The target is a bacterial protein from Bacillota, annotated as containing a co-chaperone DjlA N-terminal domain; the sequence may cover only one domain. Its site is a mostly helical surface that mixes hydrophobic and charged side chains. The binder is a 122-residue nanobody, numbered sequentially along its chain.

Target sequence: MFLNMLNERESKDFLELALIAMNINGIIKESEKAVFQTYKMETGLQDYELVGKDYNQLVTVFQASTKKVKKAIIIELAGVLDADEEVDENERKWIEKLGIDWGFRNTEIRKMVRWVEDFNDLLKEGYEYINNR

Starting binder: QVQLVESGGGLVQAGGSLRLSCAASGRTDSIYTMGWFRQAPGKERDIVAAILWSDGSTYYADSVKGRFTISRDNAKNTVYLQMNSLKPEDTAVYYCNAVLRSDKGGTLSNSWGQGTQVTVSS

In silico complex, binder last:
């Protein structure tokens, strides 16, 4: 997990951004809720009250963050959205827009999202072998 | 993967107490958090309480603070929810959840239990 690369301000703003990402389709899935709560506890922000910052505010404040931090955020958001199910087309488009707004090439963003999906697929295959599937 | 088995649900009168248990088996060295969610009829499944496995830090939803206590037994890979001063509004199916983290740097994944019914009568 890459959230240890974020400072406290970045961690709060990441939670605000993750909430927007989980709401793309108007319904937050149960597994997304569990991952979101885990992020709050990992960062020590379990009692942080979300302000409800909008997308453009969050994109702007993260412009000051390093490229390394922005990549970590894209990977973590893809992980939230891939929690129990594949990233759907609306979610994929949203992550791509975020990365483009932060100055990444579309191909870089697609590689990061694909890496998350491939990693989770490999984990699933590993457990299927163990469980005699 | 981690398999989760809940127990301890049932019917209780308002003001009563129940203790839920959730035993984890399988790849339990990957557990990052464990917690309880609940789903009342016609409602979404929402968090009740959670515990961070590394240091025991806890979280409680506002609706249960002061009445419910989450705890763990690391040796048994088991989490408990002590529910005191139960109200009819606490009636729901309670689900155990584990969020898993691979030491090899993967993303987080989930395991869910099958759920245990808690019914609080007036």
């Amino acid at each position: 997990m890459f959230l240890n690369m974020l400072n406290e301000r970045e961690s709060k703003d990441f939670l605000e951004l993750a909430l927007i990402a989980m709401n793309i389709n108007g319904i937050i899935k149960e597994s997304e809720k569990a991952v979101f709560q885990t992020y709050k506890m990992e960062t020590g922000l379990q009692d942080y009250e979300l302000v409800g910052k909008d997308y453009n505010q969050l994109v702007t404040v993260f412009q000051a963050s390093t490229k390394k931090v922005k990549k970590a955020i894209i990977i973590e958001l893809a992980g939230v959205l891939d929690a129990d199910e594949e990233v759907d087309e609306n979610e994929r488009k949203w992550i791509e827009k975020l990365g483009i707004d932060w100055g990444f090439r579309n191909t870089e963003i697609r590689k990061m999202v694909r890496w998350v999906e491939d990693f989770n697929d490999l984990l699933k295959e590993g457990y299927e072998y163990i469980n005699n599937r | 993967q981690v398999q989760l088995v809940e127990s301890g649900g049932g019917l209780v009168q308002a003001g009563g107490s129940l203790r839920l248990s959730c035993a984890a088996s399988g790849r339990t060295d990957s557990i990052y958090t464990m917690g309880w969610f609940r789903q009342a009829p016609g409602k979404e499944r929402d968090i009740v309480a959670a515990i961070l496995w590394s240091d025991g830090s806890t979280y409680y939803a506002d609706s249960v603070k002061g009445r419910f206590t989450i705890s763990r037994d690391n040796a048994k890979n088991t989490v408990y929810l002590q529910m005191n001063s139960l109200k009819p509004e606490d009636t729901a199916v309670y689900y155990c959840n584990a969020v898993l983290r691979s030491d090899k740097g993967g993303t987080l994944s989930n395991s869910w239990g099958q759920g245990t019914q808690v019914t609080v009568s007036s």

All structures and outcomes are computed, with no laboratory measurement behind them. Each step makes substitutions in the baseline, the best binder so far.

## Step 1: R101G

Incorporating R101G is predicted to reduce affinity sharply. In CDR3, Arg101 packs against target Met1, and the glycine variant has no reliable pose. Losing a long, charged side chain and loosening the loop may both contribute.

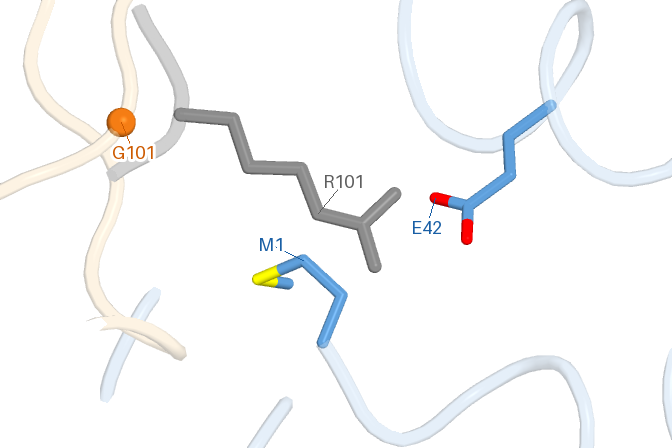
R101G laid onto the baseline pose near Met1 and Glu42, with the old side chain gray, the new one orange and target residues blue. Each close-up shows one of several predicted models, with close polar atoms joined by dashes; the text goes by what most predictions agree on, which may be fewer bonds.

## Step 2: R27A, L52E, Y59K, G105Y

With these four substitutions, binding is expected to fall far below the baseline. Arg27 normally rests on target Tyr127, while Leu52 and Tyr59 in CDR2 cover target Met41. Charged replacements may suit that methionine poorly, but no dependable pose emerges and no single cause is isolated.

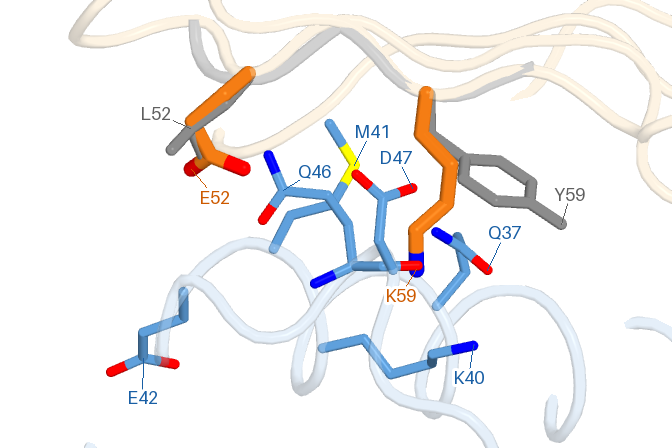
Y59K and L52E laid onto the baseline pose near target Gln37, Met41 and Gln46.

## Step 3: G106P, T107W

As modelled, G106P and T107W leave the binder holding the target more tightly. Gly106 only grazes the target, whereas proline packs on Phe2, Ile75 and Glu76. Trp107 trades threonine's hydrogen bond to target Asn120 for packing across Trp115, Val116, Phe119 and Asn120. Binder Arg101 also gains a salt bridge to Glu76. A stiffer loop covering more hydrophobic surface plausibly explains the gain, and both substitutions enter the baseline.

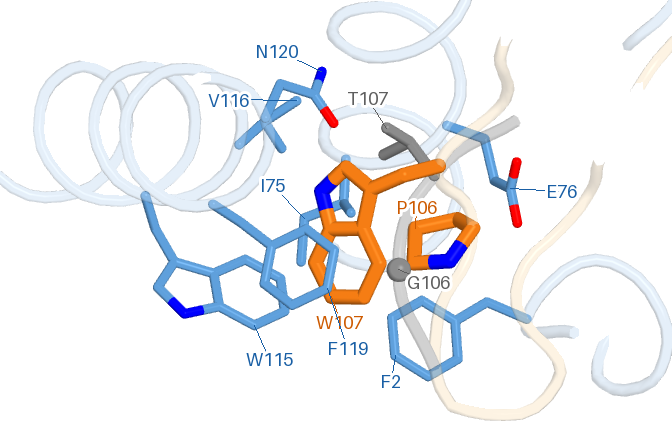
T107W and G106P with target Phe2, Ile75, Trp115 and Phe119.

## Step 4: T33S

T33S is predicted to cause a large drop in affinity. Serine keeps this CDR1 position's hydrogen bond to target Thr38 but loses its packing on Thr38 and Met41, and binder Arg101 loses its bridge to Glu76. Threonine's methyl group appears to help seat the binder.

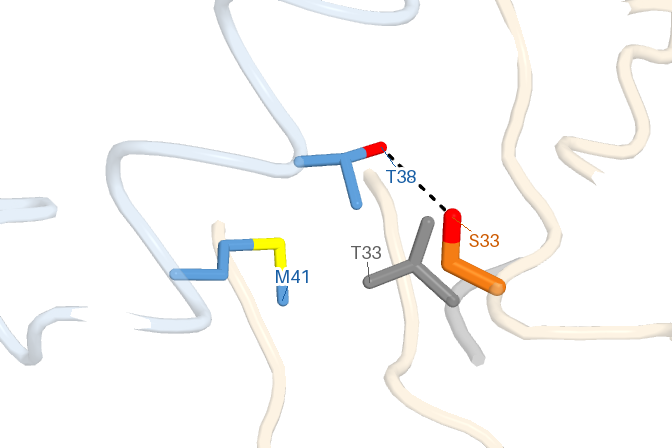
T33S beside target Thr38 and Met41.

## Step 5: K104F, W107A

Once K104F and W107A are introduced, binding is expected to stay about level. Ala107 keeps only the contact with target Phe119, which Phe104, replacing a lysine with no steady contact, and binder Ser102 now also reach. Either these contacts compensate or the tryptophan is dispensable. The baseline is unchanged.

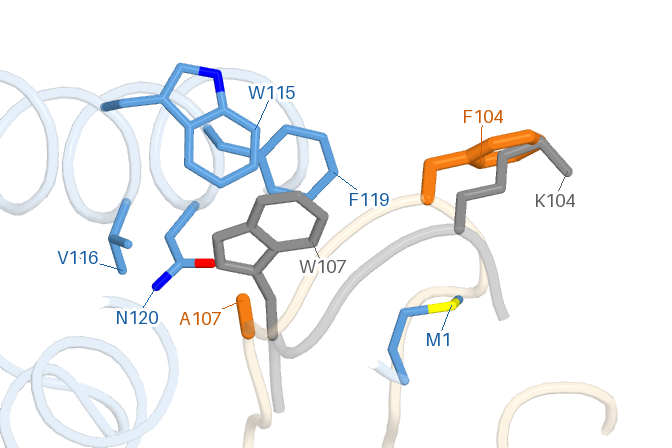
W107A and K104F near target Trp115, Val116 and Phe119.

## Step 6: T33I, I51A, V99I, G105F

This combination is predicted to leave the binder far weaker. Thr33 and Val99 both pack on target Thr38, while Ile51 and Gly105 are peripheral. Isoleucine cannot make Thr33's hydrogen bond and the larger side chains may crowd the interface, but without a credible pose these remain conjectures.

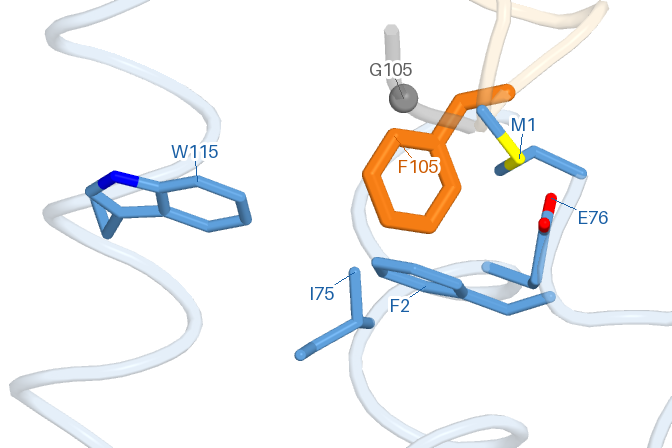
G105F laid onto the baseline pose near target Met1, Phe2 and Trp115.

## Step 7: Y32M, D103P, P106G, W107R

Incorporating these substitutions is predicted to reduce affinity. Met32 preserves tyrosine's packing on target Thr38 and Glu42, and position 103 stays marginal. Gly106 loses proline's packing, and Arg107 leaves the aromatic patch to contact target Ala83 and form a salt bridge with Asp84. That bridge seems a poor exchange for the hydrophobic contacts.

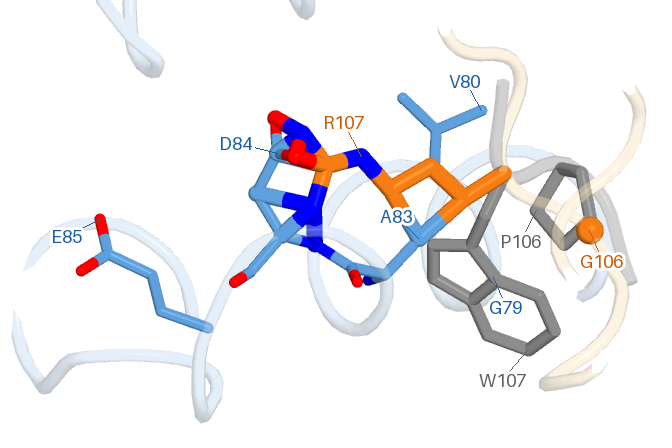
W107R and P106G near target Ala83 and Asp84, with the old binder laid onto the new pose.

## Step 8: N97V, R101K, D103Q, L108D

With this set, binding is expected to decrease steeply, and the model cannot place the binder with confidence. In the baseline, Arg101 bridges target Glu42 and Glu76, and Leu108 packs on Val35 and Tyr39. Lysine may not span both glutamates, and aspartate brings charge to a nonpolar contact; neither is tested alone.

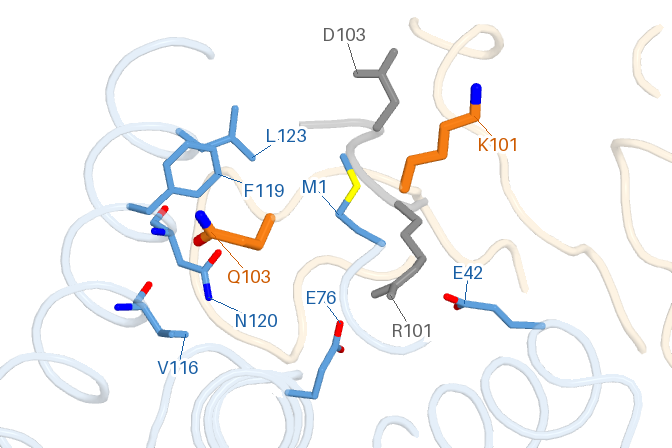
R101K and D103Q laid onto the baseline pose near target Met1, Glu42 and Glu76.

## Step 9: N110V

N110V is computed to tighten binding. Valine gives up asparagine's hydrogen bond to the backbone of target Ser31 but still packs on that residue. Elsewhere in CDR3, Pro106 moves from target Phe2 onto Val116 and Phe119. A small nonpolar side chain may be easier to bury here and let the loop settle. N110V is carried forward.

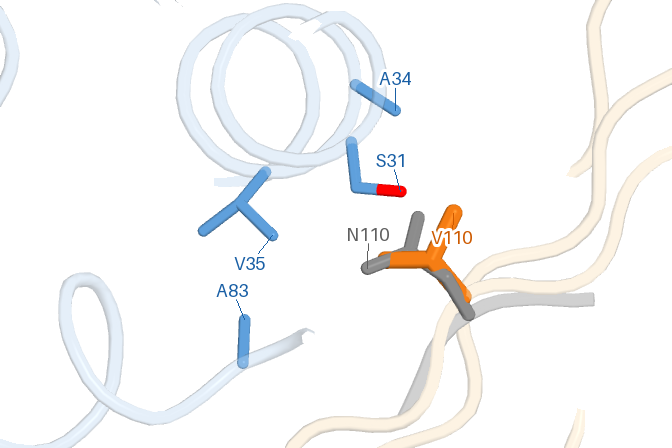
N110V among target Ser31, Ala34, Val35 and Ala83.

## Step 10: L52Y, R101K, G105Y, P106W

Together, these substitutions are predicted to lower affinity greatly, leaving no trustworthy pose. They alter Leu52 on target Met41, the bridging Arg101, Gly105 with its backbone hydrogen bond to Met1, and Pro106 in the hydrophobic patch. Adjacent aromatics may overfill the space around CDR3, although the lysine is also suspect.

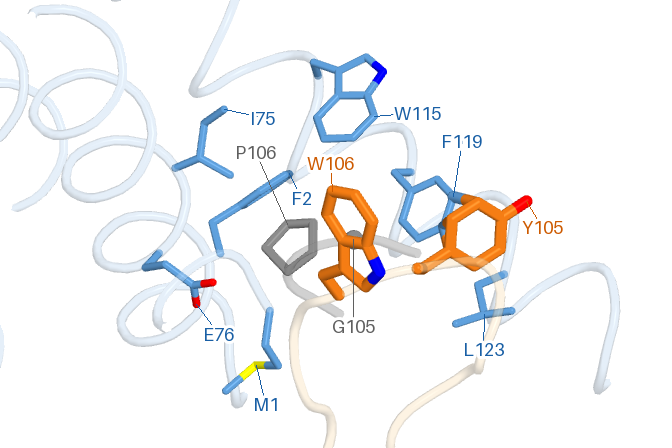
P106W and G105Y near target Met1, Ile75, Trp115 and Phe119.

## Step 11: T33S

When T33S is applied to the current baseline, binding is expected to decrease. The hydrogen bond to target Thr38 again survives while packing on Thr38 and Met41 disappears, and binder Gly105 loses its bond to Met1. The penalty is smaller than in step 4 but again points to the methyl group.

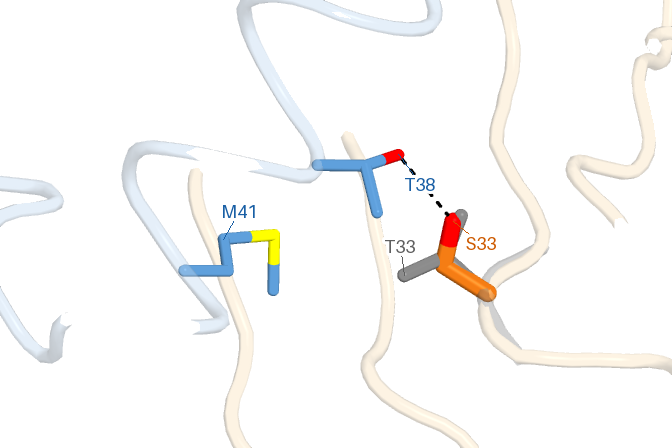
T33S with target Thr38 and Met41.

## Step 12: Y32S

Y32S leaves predicted binding about as tight as before. The CDR1 tyrosine packs on target Met1, Thr38 and Glu42, whereas serine makes a hydrogen bond to Glu42. That bond may offset the lost packing, so the ring appears optional. The baseline keeps tyrosine.

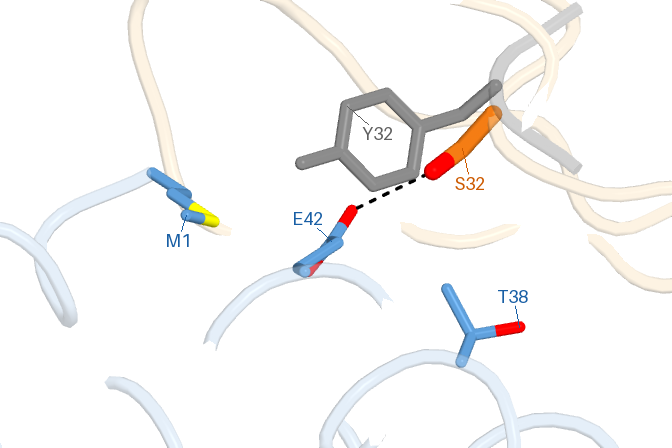
Y32S near target Met1, Thr38 and Glu42.

## Step 13: I51S, S57N, Y59L, R101Y

Incorporating these four is predicted to weaken binding. In CDR2, position 51 stays peripheral, Asn57 gains a hydrogen bond to target Gln46, and Leu59 adds Lys40 to tyrosine's contacts. Tyr101 retains Met1 packing but replaces the salt bridges to target Glu42 and Glu76 with a hydrogen bond to Glu76. The lost charge is a likely cause, though not an isolated one.

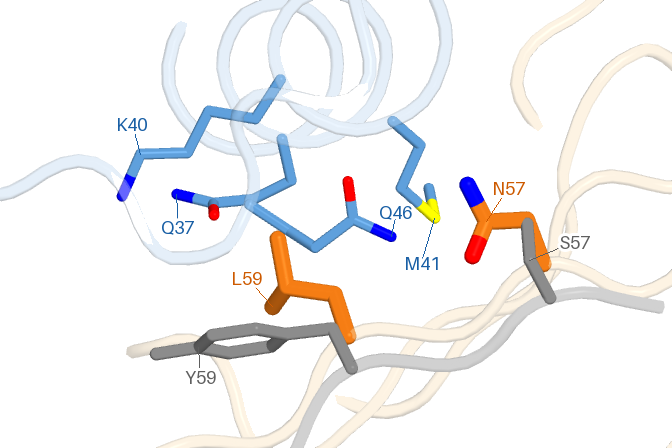
Y59L and S57N with target Gln37, Lys40, Met41 and Gln46.

## Step 14: I51V, Y59H

With I51V and Y59H, binding is expected to remain near the baseline, which stands. Position 51 still only brushes target Met41. His59 keeps tyrosine's contacts with Gln37 and Gln46 and bonds to the Gln46 backbone. Binder positions 33, 52 and 59 all lose packing on Met41, suggesting that this contact is replaceable.

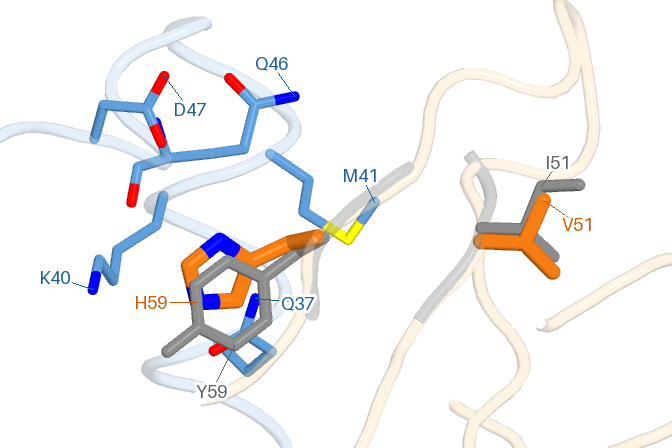
Y59H and I51V near target Gln37, Met41 and Gln46.

## Step 15: I51D, S102N, G105S, V110L

As modelled, these substitutions loosen binding. Asn102 gains a backbone hydrogen bond to target Met1, Ser105 keeps glycine's and adds packing on Phe119, and Leu110 reaches beyond Ser31 to Val35 and Ala83. These contacts do not explain the decline. Asp51, still marginal to the interface, may put charge where the nanobody fold prefers a hydrophobic residue.

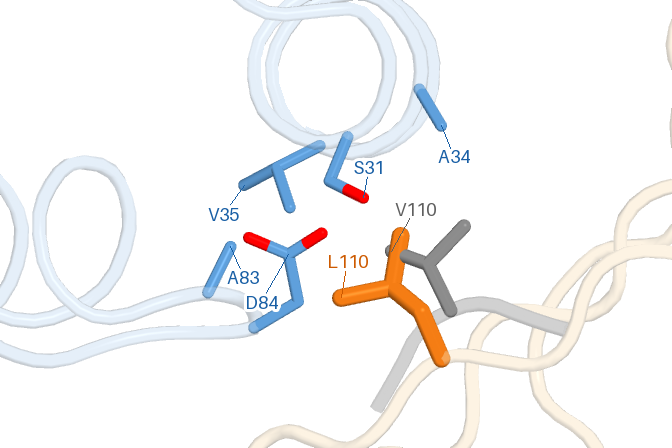
V110L among target Ser31, Val35 and Ala83.

## Step 16: R101N

R101N is predicted to cut affinity substantially. Arginine packs on target Met1 and bridges Glu42 and Glu76, whereas the short, neutral asparagine makes no lasting contact. With steps 1 and 13, this suggests that the position needs both reach and positive charge.

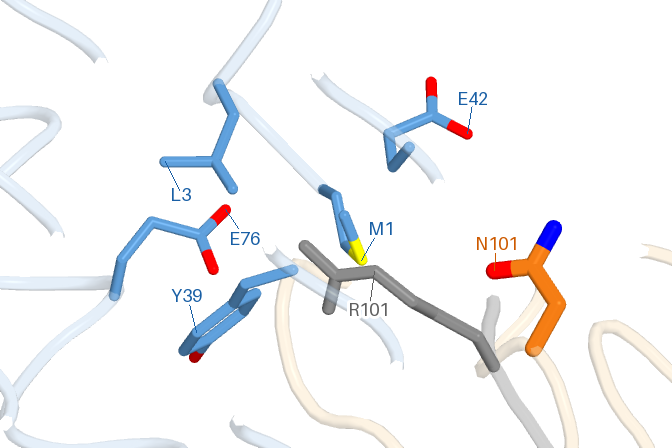
R101N near target Met1, Glu42 and Glu76.

## Step 17: L52R, D103R, K104S, L108V

Once these substitutions are made, binding is expected to hold roughly steady. Arg52 exchanges packing on target Met41 for a hydrogen bond to its backbone. Arg103 preserves a backbone bond to Met1, position 104 stays peripheral, and Val108 still packs on Val35. Each role seems preserved or replaced, and the baseline stays.

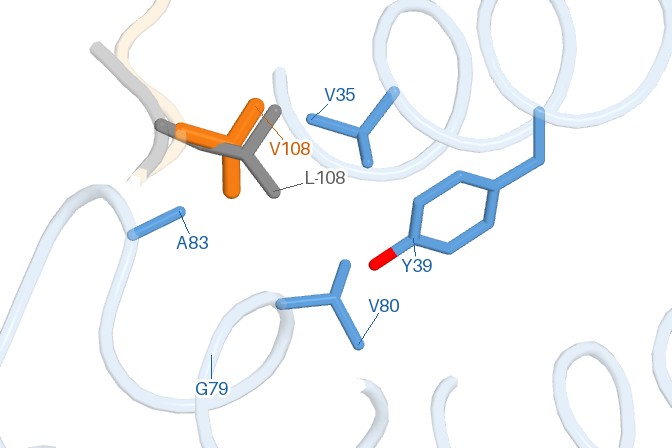
L108V near target Val35, Tyr39 and Val80.

## Step 18: R27M, S57K, K104P, L108I

These four are predicted to leave the binder holding the target more tightly. Met27 keeps arginine's packing on target Tyr127, while binder Ser30 takes over the hydrogen bond. Positions 57 and 104 remain marginal, Ile108 packs on Val35 as leucine did, and binder Asp103 and Val110 gain packing on Met1 and Ala34, respectively. Proline and isoleucine may stiffen CDR3, but no substitution can be credited alone. All four are kept.

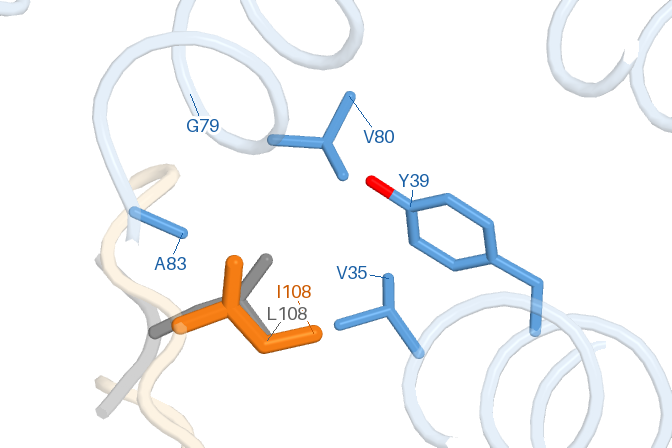
L108I near target Val35, Tyr39 and Val80.

## What the predictions favor

The best design carries R27M, S57K, K104P, G106P, T107W, L108I and N110V. It has a confidently modelled interface and is predicted to bind far better than the starting nanobody.

Final binder: QVQLVESGGGLVQAGGSLRLSCAASGMTDSIYTMGWFRQAPGKERDIVAAILWSDGKTYYADSVKGRFTISRDNAKNTVYLQMNSLKPEDTAVYYCNAVLRSDPGPWISVSWGQGTQVTVSS

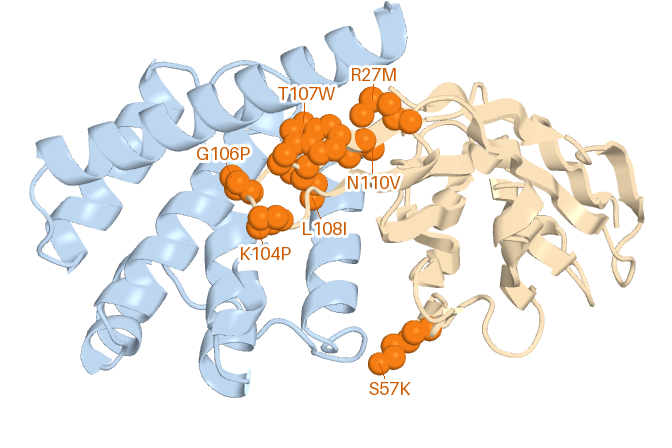
The final complex, with the target pale blue, the binder pale orange and side chains that differ from the start as orange spheres.

The predictions most clearly favor two binder residues: Arg101, reaching target Glu42 and Glu76, and Thr33, offering both a hydroxyl and a methyl to Thr38. They also favor nonpolar CDR3 contacts, with Pro106 and Trp107 on the patch around target Phe119, a branched aliphatic residue at 108 on Val35, and valine at 110 against Ser31 and Ala34. Framework contacts, never varied, complete the interface: Glu44 and Asp46 pair with target Lys33, Arg45 pairs with Glu30, and Phe37 and Trp112 pack on Ala34.

Binder positions 32, 52, 59, 103 and 104 tolerate some variation. The changes to avoid are shortening or neutralizing Arg101 and trimming Thr33 to serine. Aromatics at 105 and aspartate at 51 or 108 also look unfavorable, although they appear only alongside other substitutions.